# Designing a minibinder against a Geomonas VOC family protein

The target was a VOC family protein from Geomonas.

Target sequence: MISRIDHLNIVVRDLEAATAFFALLGFTPGISSALDTGFLEKLTGVRCAGGRFTALHHPGSDLSIELLQFDAGGDPDAGVGIANRIGMRHLAFAVTDIDAEVARLRGHGVQFIGEVQVWQKTGKKLIYFHGPEGILLELAQYPNQ

Starting binder: SREQKRLLREMLALQTEMEEPARRGDKGGIAAISRRVIAIWGRLDAHNQEKAAAAIYQVHASPDKEQAVRNFKEVLRELLAQ

The predicted pose of the binder on its target:
């Protein structure tokens, strides 16, 4: 029986740069380790030279982000940030003041897609933006917050 | 706290060490020092973590690495003065 959603893994080419990006979103590093070739190959089913990971935590959730860097660099995906690609697409973060958060993150050079949108059915405000490797992320503000 | 100030001084020393790789655009050297900085940053309290987060990010994201390092040192000095 599944007891909880444990983590989301994001493969990156620069573990330290990605950790610093998520620091802007209030994530802090937890456990980190190297992963030897034999273990990582058995775990993933692909040939690799090993890797390193860092768990990232946010006080608002028990779900962690797990950043993974393959020592050989991984397999890049030019479509990783394209919103209509089939598969896992984006992670959303809830905020209490989306306009302030967008302004703050833009001030740090974070790239957003267009302007904040309002979903008329519920009043949810949302905007997409790009993270490490060009991955698709979302800020969401719900009307009852 | 005395422990928090000790950690901040260690980060400041690492930013001084970062100056040469930043000047040369040495991504490997920047990454190596950044691993040590992030490990210390994870041991800071919530206030110091929050105040340093943008400066840590800019060392990686800014096209002017030397200015980003200089700015981070200023943030650390301000935190040490509190």
């Amino acid at each position: 029986m599944i007891s909880r959603i444990d983590h989301l893994n994001i493969v990156v080419r620069d573990l330290e740069a990605a950790t610093a990006f998520f620091a802007l979103l209030g994530f802090t590093p937890g456990i980190s380790s190297a992963l030897d070739t034999g273990f990582l190959e058995k775990l993933t089913g692909v040939r690799c030279a090993g890797g390193r990971f860092t768990a990232l935590h946010h006080p608002g959730s028990d779900l962690s982000i797990e950043l993974l860097q393959f020592d050989a660099g991984g397999d890049p995906d030019a479509g990783v940030g394209i919103a209509n690609r089939i598969g896992m697409r984006h992670l959303a973060f809830a905020v209490t003041d989306i306009d302030a958060e967008v302004a703050r993150l833009r001030g740090h050079g974070v790239q957003f897609i267009g302007e904040v949108q309002v979903w008329q059915k519920t009043g949810k405000k949302l905007i997409y933006f790009h993270g490490p490797e060009g991955i698709l992320l979302e800020l969401a503000q719900y009307p009852n917050q | 706290s005395r422990e928090q100030k000790r950690l901040l001084r260690e980060m400041l020393a690492l930013q001084t060490e970062m100056e040469e790789p930043a000047r040369r655009g040495d991504k490997g050297g920047i990454a190596a020092i950044s691993r040590r900085v992030i490990a210390i940053w994870g041991r800071l309290d919530a206030h110091n973590q929050e105040k340093a987060a943008a400066a840590i990010y800019q060392v990686h994201a800014s096209p002017d690495k030397e200015q980003a390092v200089r700015n981070f040192k200023e943030v650390l000095r301000e935190l040490l003065a509190q």

All structures and binding outcomes here were computed, and none was tested by experiment.

## Helices 2 and 3 against the target's Glu16 helix

Trial 1 made H60Y in binder helix 3. In simulations, the variant bound about as favorably as the reference, meaning the best design so far, and was not kept. Tyr60 covered target Glu16, Ala17 and Ala20 just as histidine had, while binder Ser34 and Ile56 lost their packing. The larger ring apparently added little.

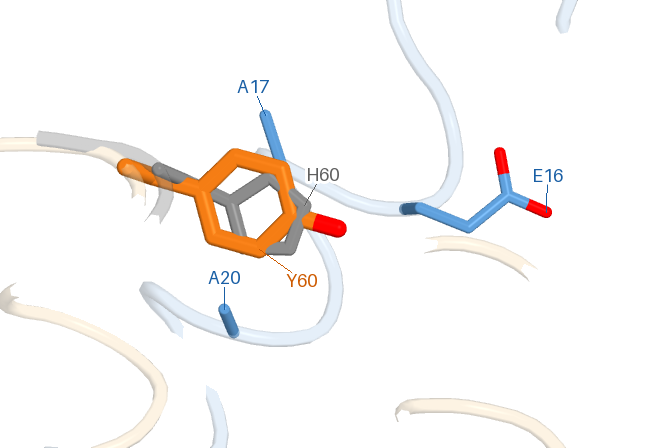
H60Y beside target Glu16, Ala17 and Ala20, with the old side chain gray, the new one orange and target residues blue. Here and below, any dashes link polar atoms that lie close in one sampled model; the text goes by what most predictions agree on, which may be fewer bonds.

Trial 2 combined I38V, Q49K, Q58N and H60F. Of the two designs, the reference was by far the better predicted binder. Binder Ile38 had rested on target Glu16, Thr19 and Pro29, Gln49 on Thr28, and Gln58 had hydrogen-bonded to the His108 backbone. Shorter side chains at 38 and 58 may have fallen short, but the variant could not be placed reliably.

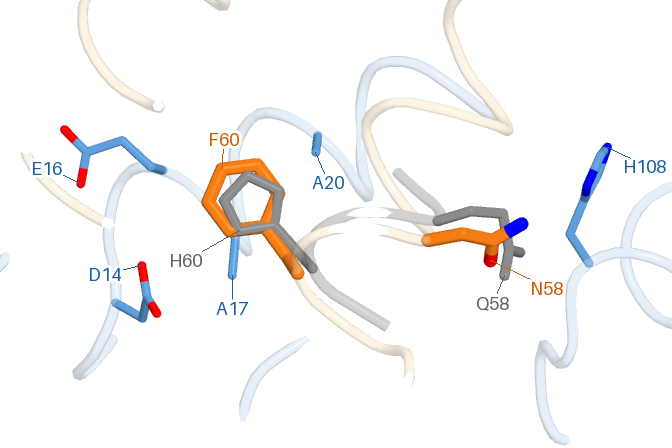
H60F and Q58N near target Glu16, Ala17, Ala20 and His108.

Trial 3 introduced I38Y, W41L, Q49N and Y57L. The predicted verdict was a large loss, with no dependable binding position. Binder Trp41 had covered target Ala23, Thr28 and Pro29, and Tyr57 had covered Ala20, Phe21, Leu24 and His108. Removing both broad rings may have cost too much packing, though no mutation was isolated.

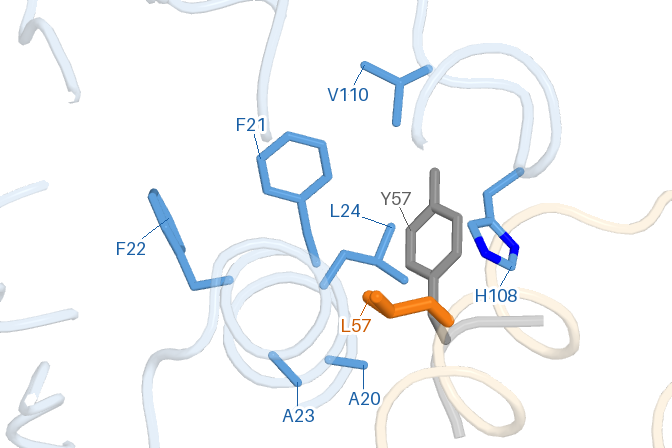
Y57L, overlaid on the earlier pose, near target Ala20, Phe21, Leu24 and His108.

Trial 4 made R35Y in helix 2, which greatly weakened predicted binding and left the complex uncertain. Binder Arg35 had formed a salt bridge with target Glu16. Tyrosine cannot supply that positive charge, which seemed to matter despite the like-charged target Arg52 nearby.

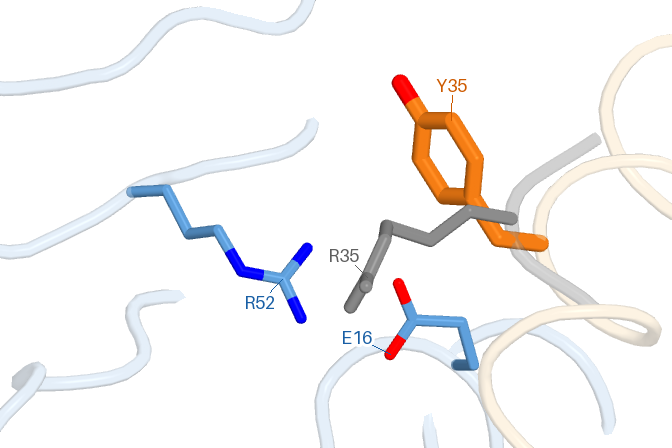
R35Y beside target Glu16 and Arg52.

Trial 5 made Y57P in helix 3. The modelled variant bound far less favorably than the reference and found no convincing orientation. Proline removed the ring lying against target Phe21 and its neighbors, and it also tends to break helices. Either effect could have been responsible.

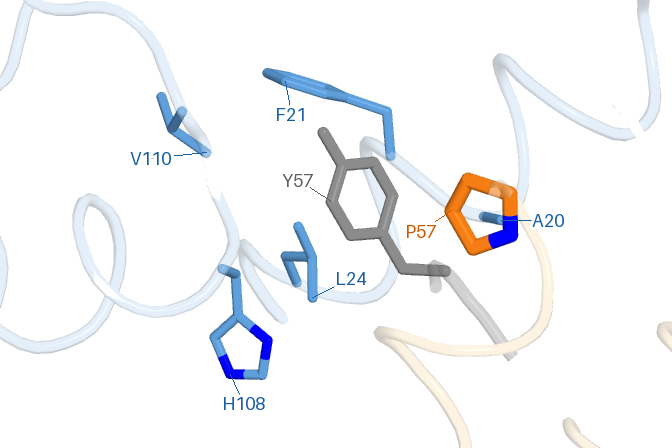
Y57P near target Ala20, Phe21, Leu24 and His108.

Trial 6 made S34H in helix 2. Of the two designs, the variant was the better predicted binder and became the reference. Histidine touched target Glu16 as serine had, while binder Ile56 loosened from Ala20. These contacts did not explain the gain.

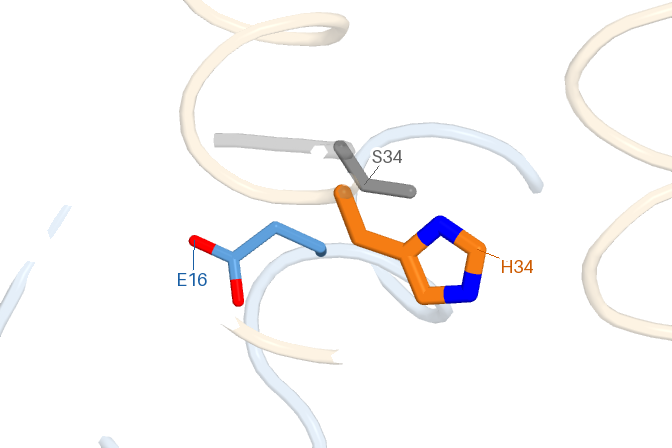
S34H beside target Glu16.

## Helix 3 and the surface from Ala20 to His108

Trial 7 combined Q49L, A53L, I56E and Y57F. The computed verdict was a large loss, without a trustworthy complex. Binder Ala53 had sat against target Ala23, where leucine may have been too bulky, and Glu56 brought a charge near the nonpolar Ala20. Neither explanation could be separated from the other changes.

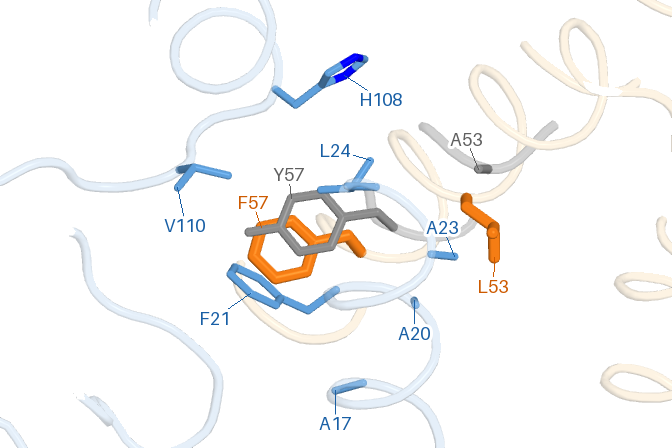
Y57F and A53L near target Ala20, Phe21, Ala23 and His108.

Trial 8 introduced G42F, Y57F, Q58F and H60L. Together they sharply weakened predicted binding and left the placement unresolved. Binder Gly42 had only grazed target Pro29, where a ring might not have fitted. Phenylalanine also removed the Tyr57 hydroxyl and the Gln58 amide that had bonded to target His108.

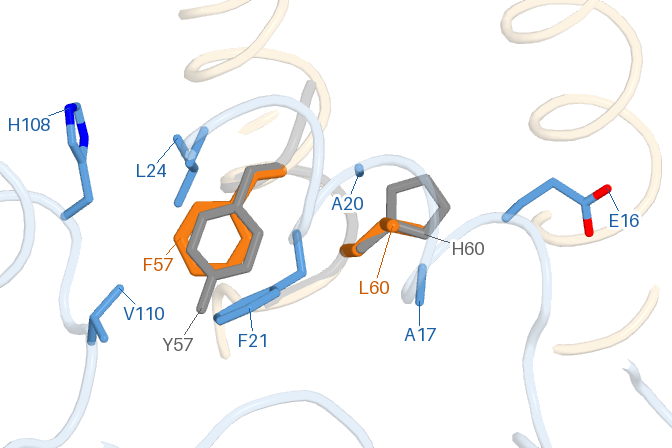
Y57F and H60L, overlaid on the earlier pose, near target Glu16, Ala20, Phe21 and His108.

Trial 9 combined H34S, Q49L, Q58R and, in helix 4, E74A. In simulations, the variant bound far less favorably, in a shifted position. Binder Ser34 hydrogen-bonded to target Glu16 and Arg52, Leu49 met Ala23, and Arg58 bonded to the Gly107 backbone; position 74 made no steady contact. However, binder Arg35 lost its packing on Glu16 and Trp41 left Ala23. New hydrogen bonds did not guarantee a better interface.

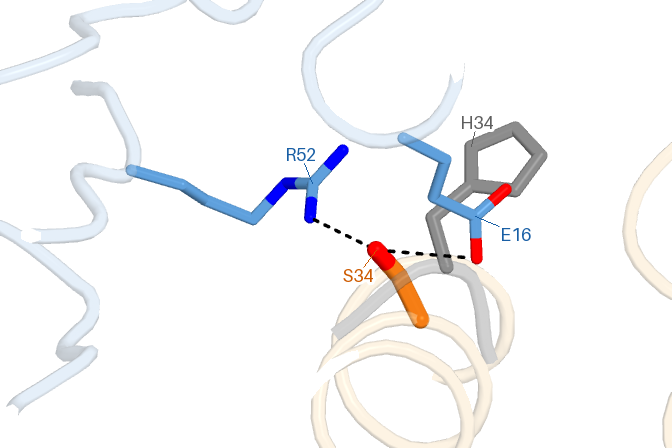
H34S beside target Glu16 and Arg52, with the old binder overlaid on the new pose.

Trial 10 paired A54P with Y57N. The reference was much the better predicted binder, and the variant had no reliable fit. Both binder positions had touched target His108. Proline probably disturbed helix 3, while small, polar asparagine seemed a poor substitute for a ring on a largely nonpolar patch.

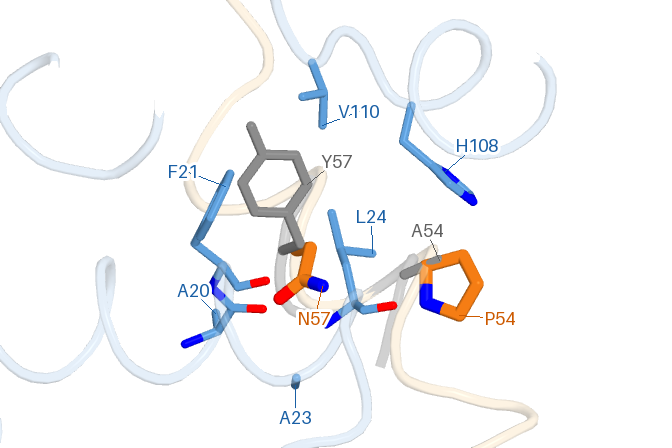
Y57N and A54P, overlaid on the earlier pose, near target Ala20, Phe21 and His108.

## Ala23, Ala17 and the adjoining binder positions

Trial 11 paired W41F with H60L. The predicted verdict was a gain, and both were carried forward. Binder Phe41 kept target Ala23 and Pro29 but gave up Thr28, while Leu60 retained Glu16, Ala17 and Ala20. A compact ring and a nonpolar side chain may have suited these alanines better, though their contributions were not separated.

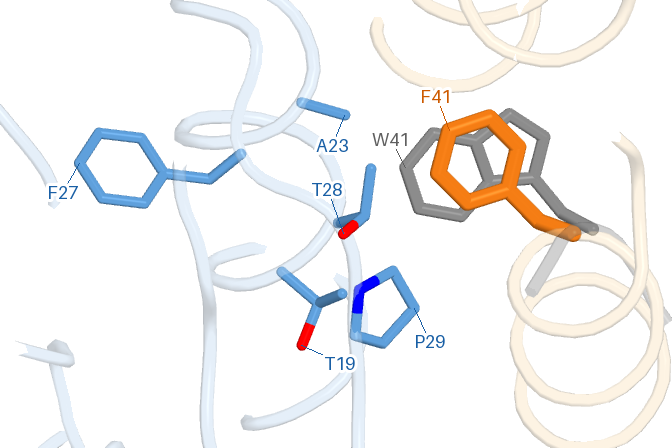
W41F near target Ala23, Thr28 and Pro29.

Trial 12 made K51M in helix 3, which greatly weakened predicted binding and left no credible arrangement. Binder Lys51 had made no steady contact with the target, so the interface offered no explanation.

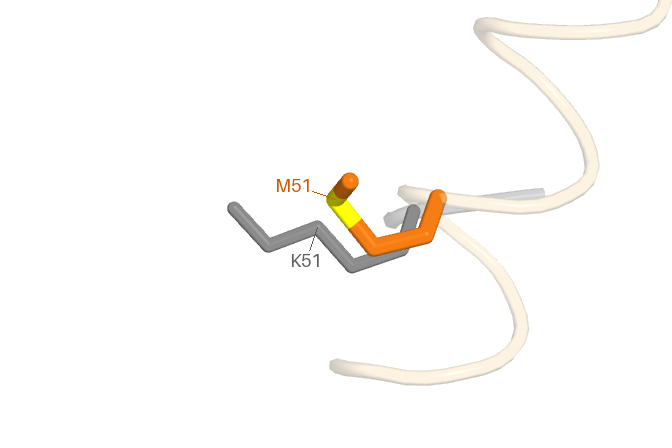
K51M, overlaid on the earlier pose, with no target residue close enough to draw.

Trial 13 paired Q58H with A61T. The modelled variant bound more favorably and became the reference. Where binder Gln58 had bonded to the backbone of target His108, His58 both hydrogen-bonded to that residue and lay against it. Thr61 reached target Ala17, which alanine had not steadily touched. Either addition could have helped.

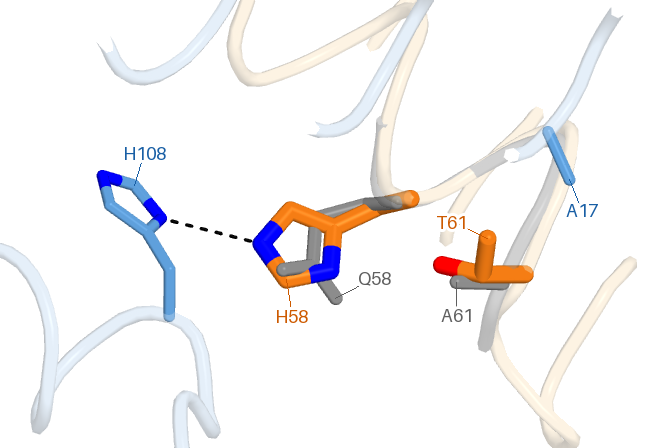
Q58H and A61T beside target His108 and Ala17.

Trial 14 combined R35Y, A53L, A54V and I56E. The reference was the far stronger predicted binder, and the variant's position was uncertain. The mutations removed the positive charge near target Glu16, enlarged the binder alanines facing Ala23 and His108, and put a charge near Ala20. R35Y alone had already caused a large predicted loss, so the others could not be judged.

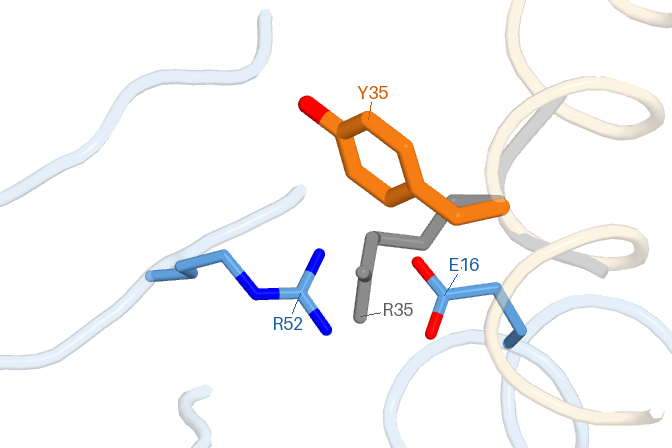
R35Y, overlaid on the earlier pose, beside target Glu16 and Arg52.

## The start of helix 3 and the periphery

Trial 15 combined H34S, Q49L, A52V and V59I. The computed verdict was a gain, and all four were kept. Binder Leu49 packed on target Ala23, a nonpolar match, whereas glutamine had touched Thr28. Ser34, Val52 and Ile59 made no steady target contact.

Elsewhere, binder Arg35 regained its salt bridge with target Glu16, Phe41 reached Ala20 and Glu50 packed against Arg104, while Tyr57 left Leu24 and His58 left His108. H34S and Q49L had also appeared in trial 9, so their value may have depended on the surrounding sequence.

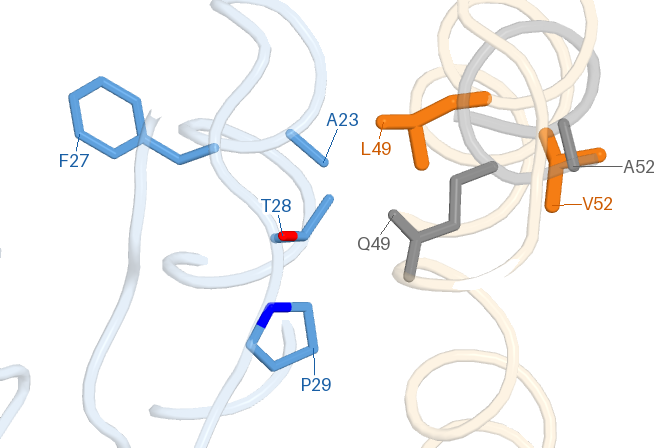
Q49L and A52V near target Ala23, Thr28 and Pro29.

Trial 16 introduced L49M, E50R, A53M and I56V, which greatly weakened predicted binding and left no dependable complex. Binder Glu50 had formed a salt bridge with target Arg104 and a hydrogen bond with His108. Reversing its charge probably turned attraction into repulsion, although altered packing at target Ala23 and Ala20 could also have contributed.

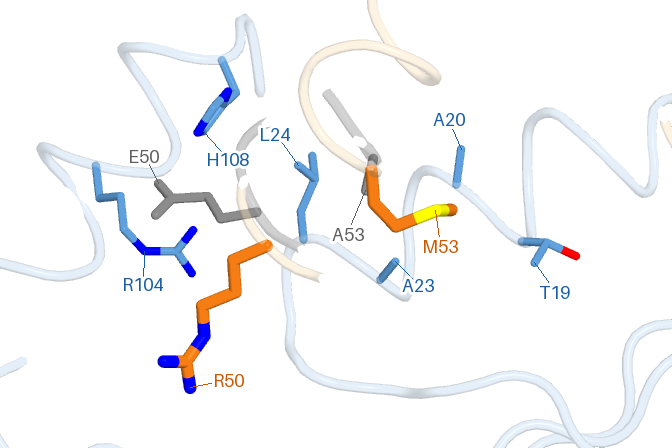
A53M and E50R near target Ala23, Arg104 and His108.

Trial 17 paired M11V in helix 1 with I40Y in helix 2. In simulations, the variant bound about as favorably as the reference and was not kept. Neither position steadily touched the target before or after, consistent with the small effect.

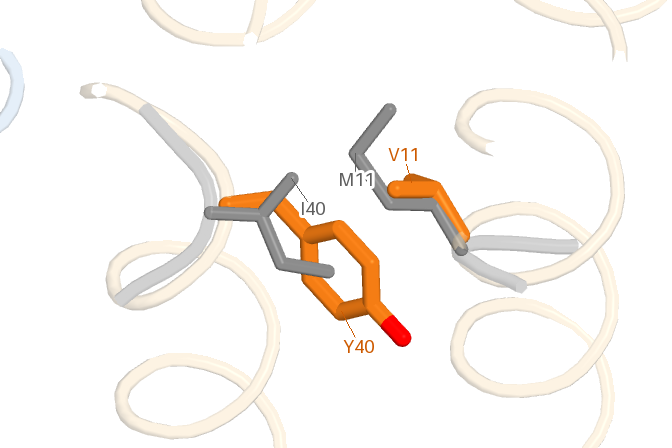
M11V and I40Y, with no target residue close enough to draw.

Trial 18 made D45T in the loop between helices 2 and 3. The reference was by far the better predicted binder. Neither side chain steadily touched the target, yet binder Arg35 lost its salt bridge with target Glu16 and Ala53 left Ala23, despite new packing by Ser34, Ile38 and Phe41. The loop may have helped align the two helices.

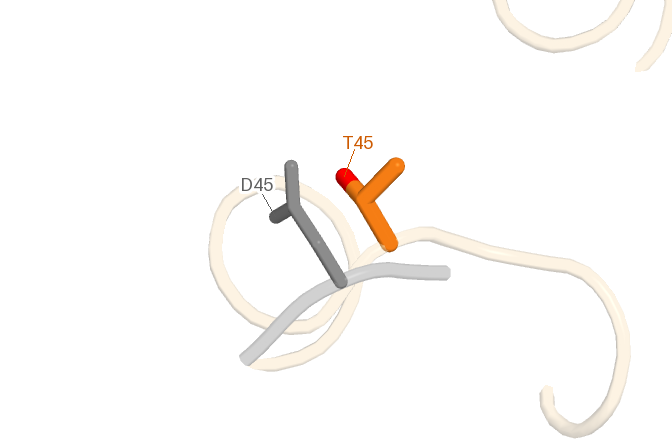
D45T, with no target residue close enough to draw.

## The whole interface

The best design came from trial 15, with a confidently modelled interface and far better predicted binding than the start. It carried W41F, Q49L, A52V, Q58H, V59I, H60L and A61T, and position 34 had returned to serine.

Final binder: SREQKRLLREMLALQTEMEEPARRGDKGGIAAISRRVIAIFGRLDAHNLEKVAAAIYHILTSPDKEQAVRNFKEVLRELLAQ

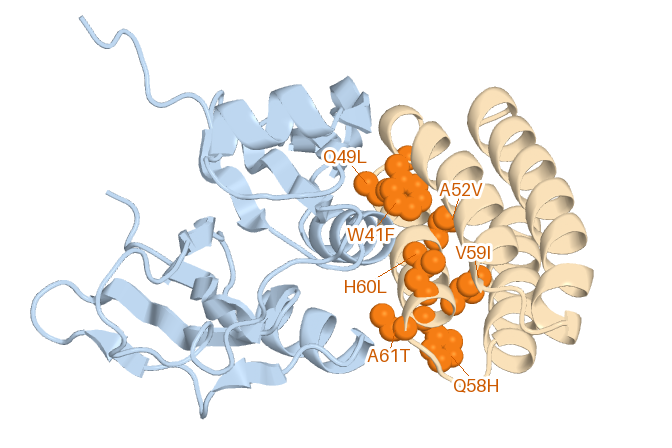
The final complex, with the target pale blue, the binder pale orange and side chains that differed from the start as orange spheres.

The predictions favored a nonpolar center on the target's alanine-rich helix. Binder Phe41, Leu49 and a small Ala53 gathered around target Ala23, with Ile38 on Thr19, Ile56 on Ala20, Leu60 on Ala17 and the Tyr57 ring across Ala17, Ala20 and Phe21. At the edges, they favored complementary charges: binder Arg35 against target Glu16, and binder Glu50 against target Arg104, with Glu50 and a small Ala54 also meeting His108.

They disfavored tyrosine at binder position 35 and proline at 57. Other Tyr57 replacements, bulk at 53 or 54, an acid at 56 and charge reversal at 50 also fared badly, but only in combinations. Finally, the predictions favored keeping binder Asp45 and Lys51, although neither steadily touched the target.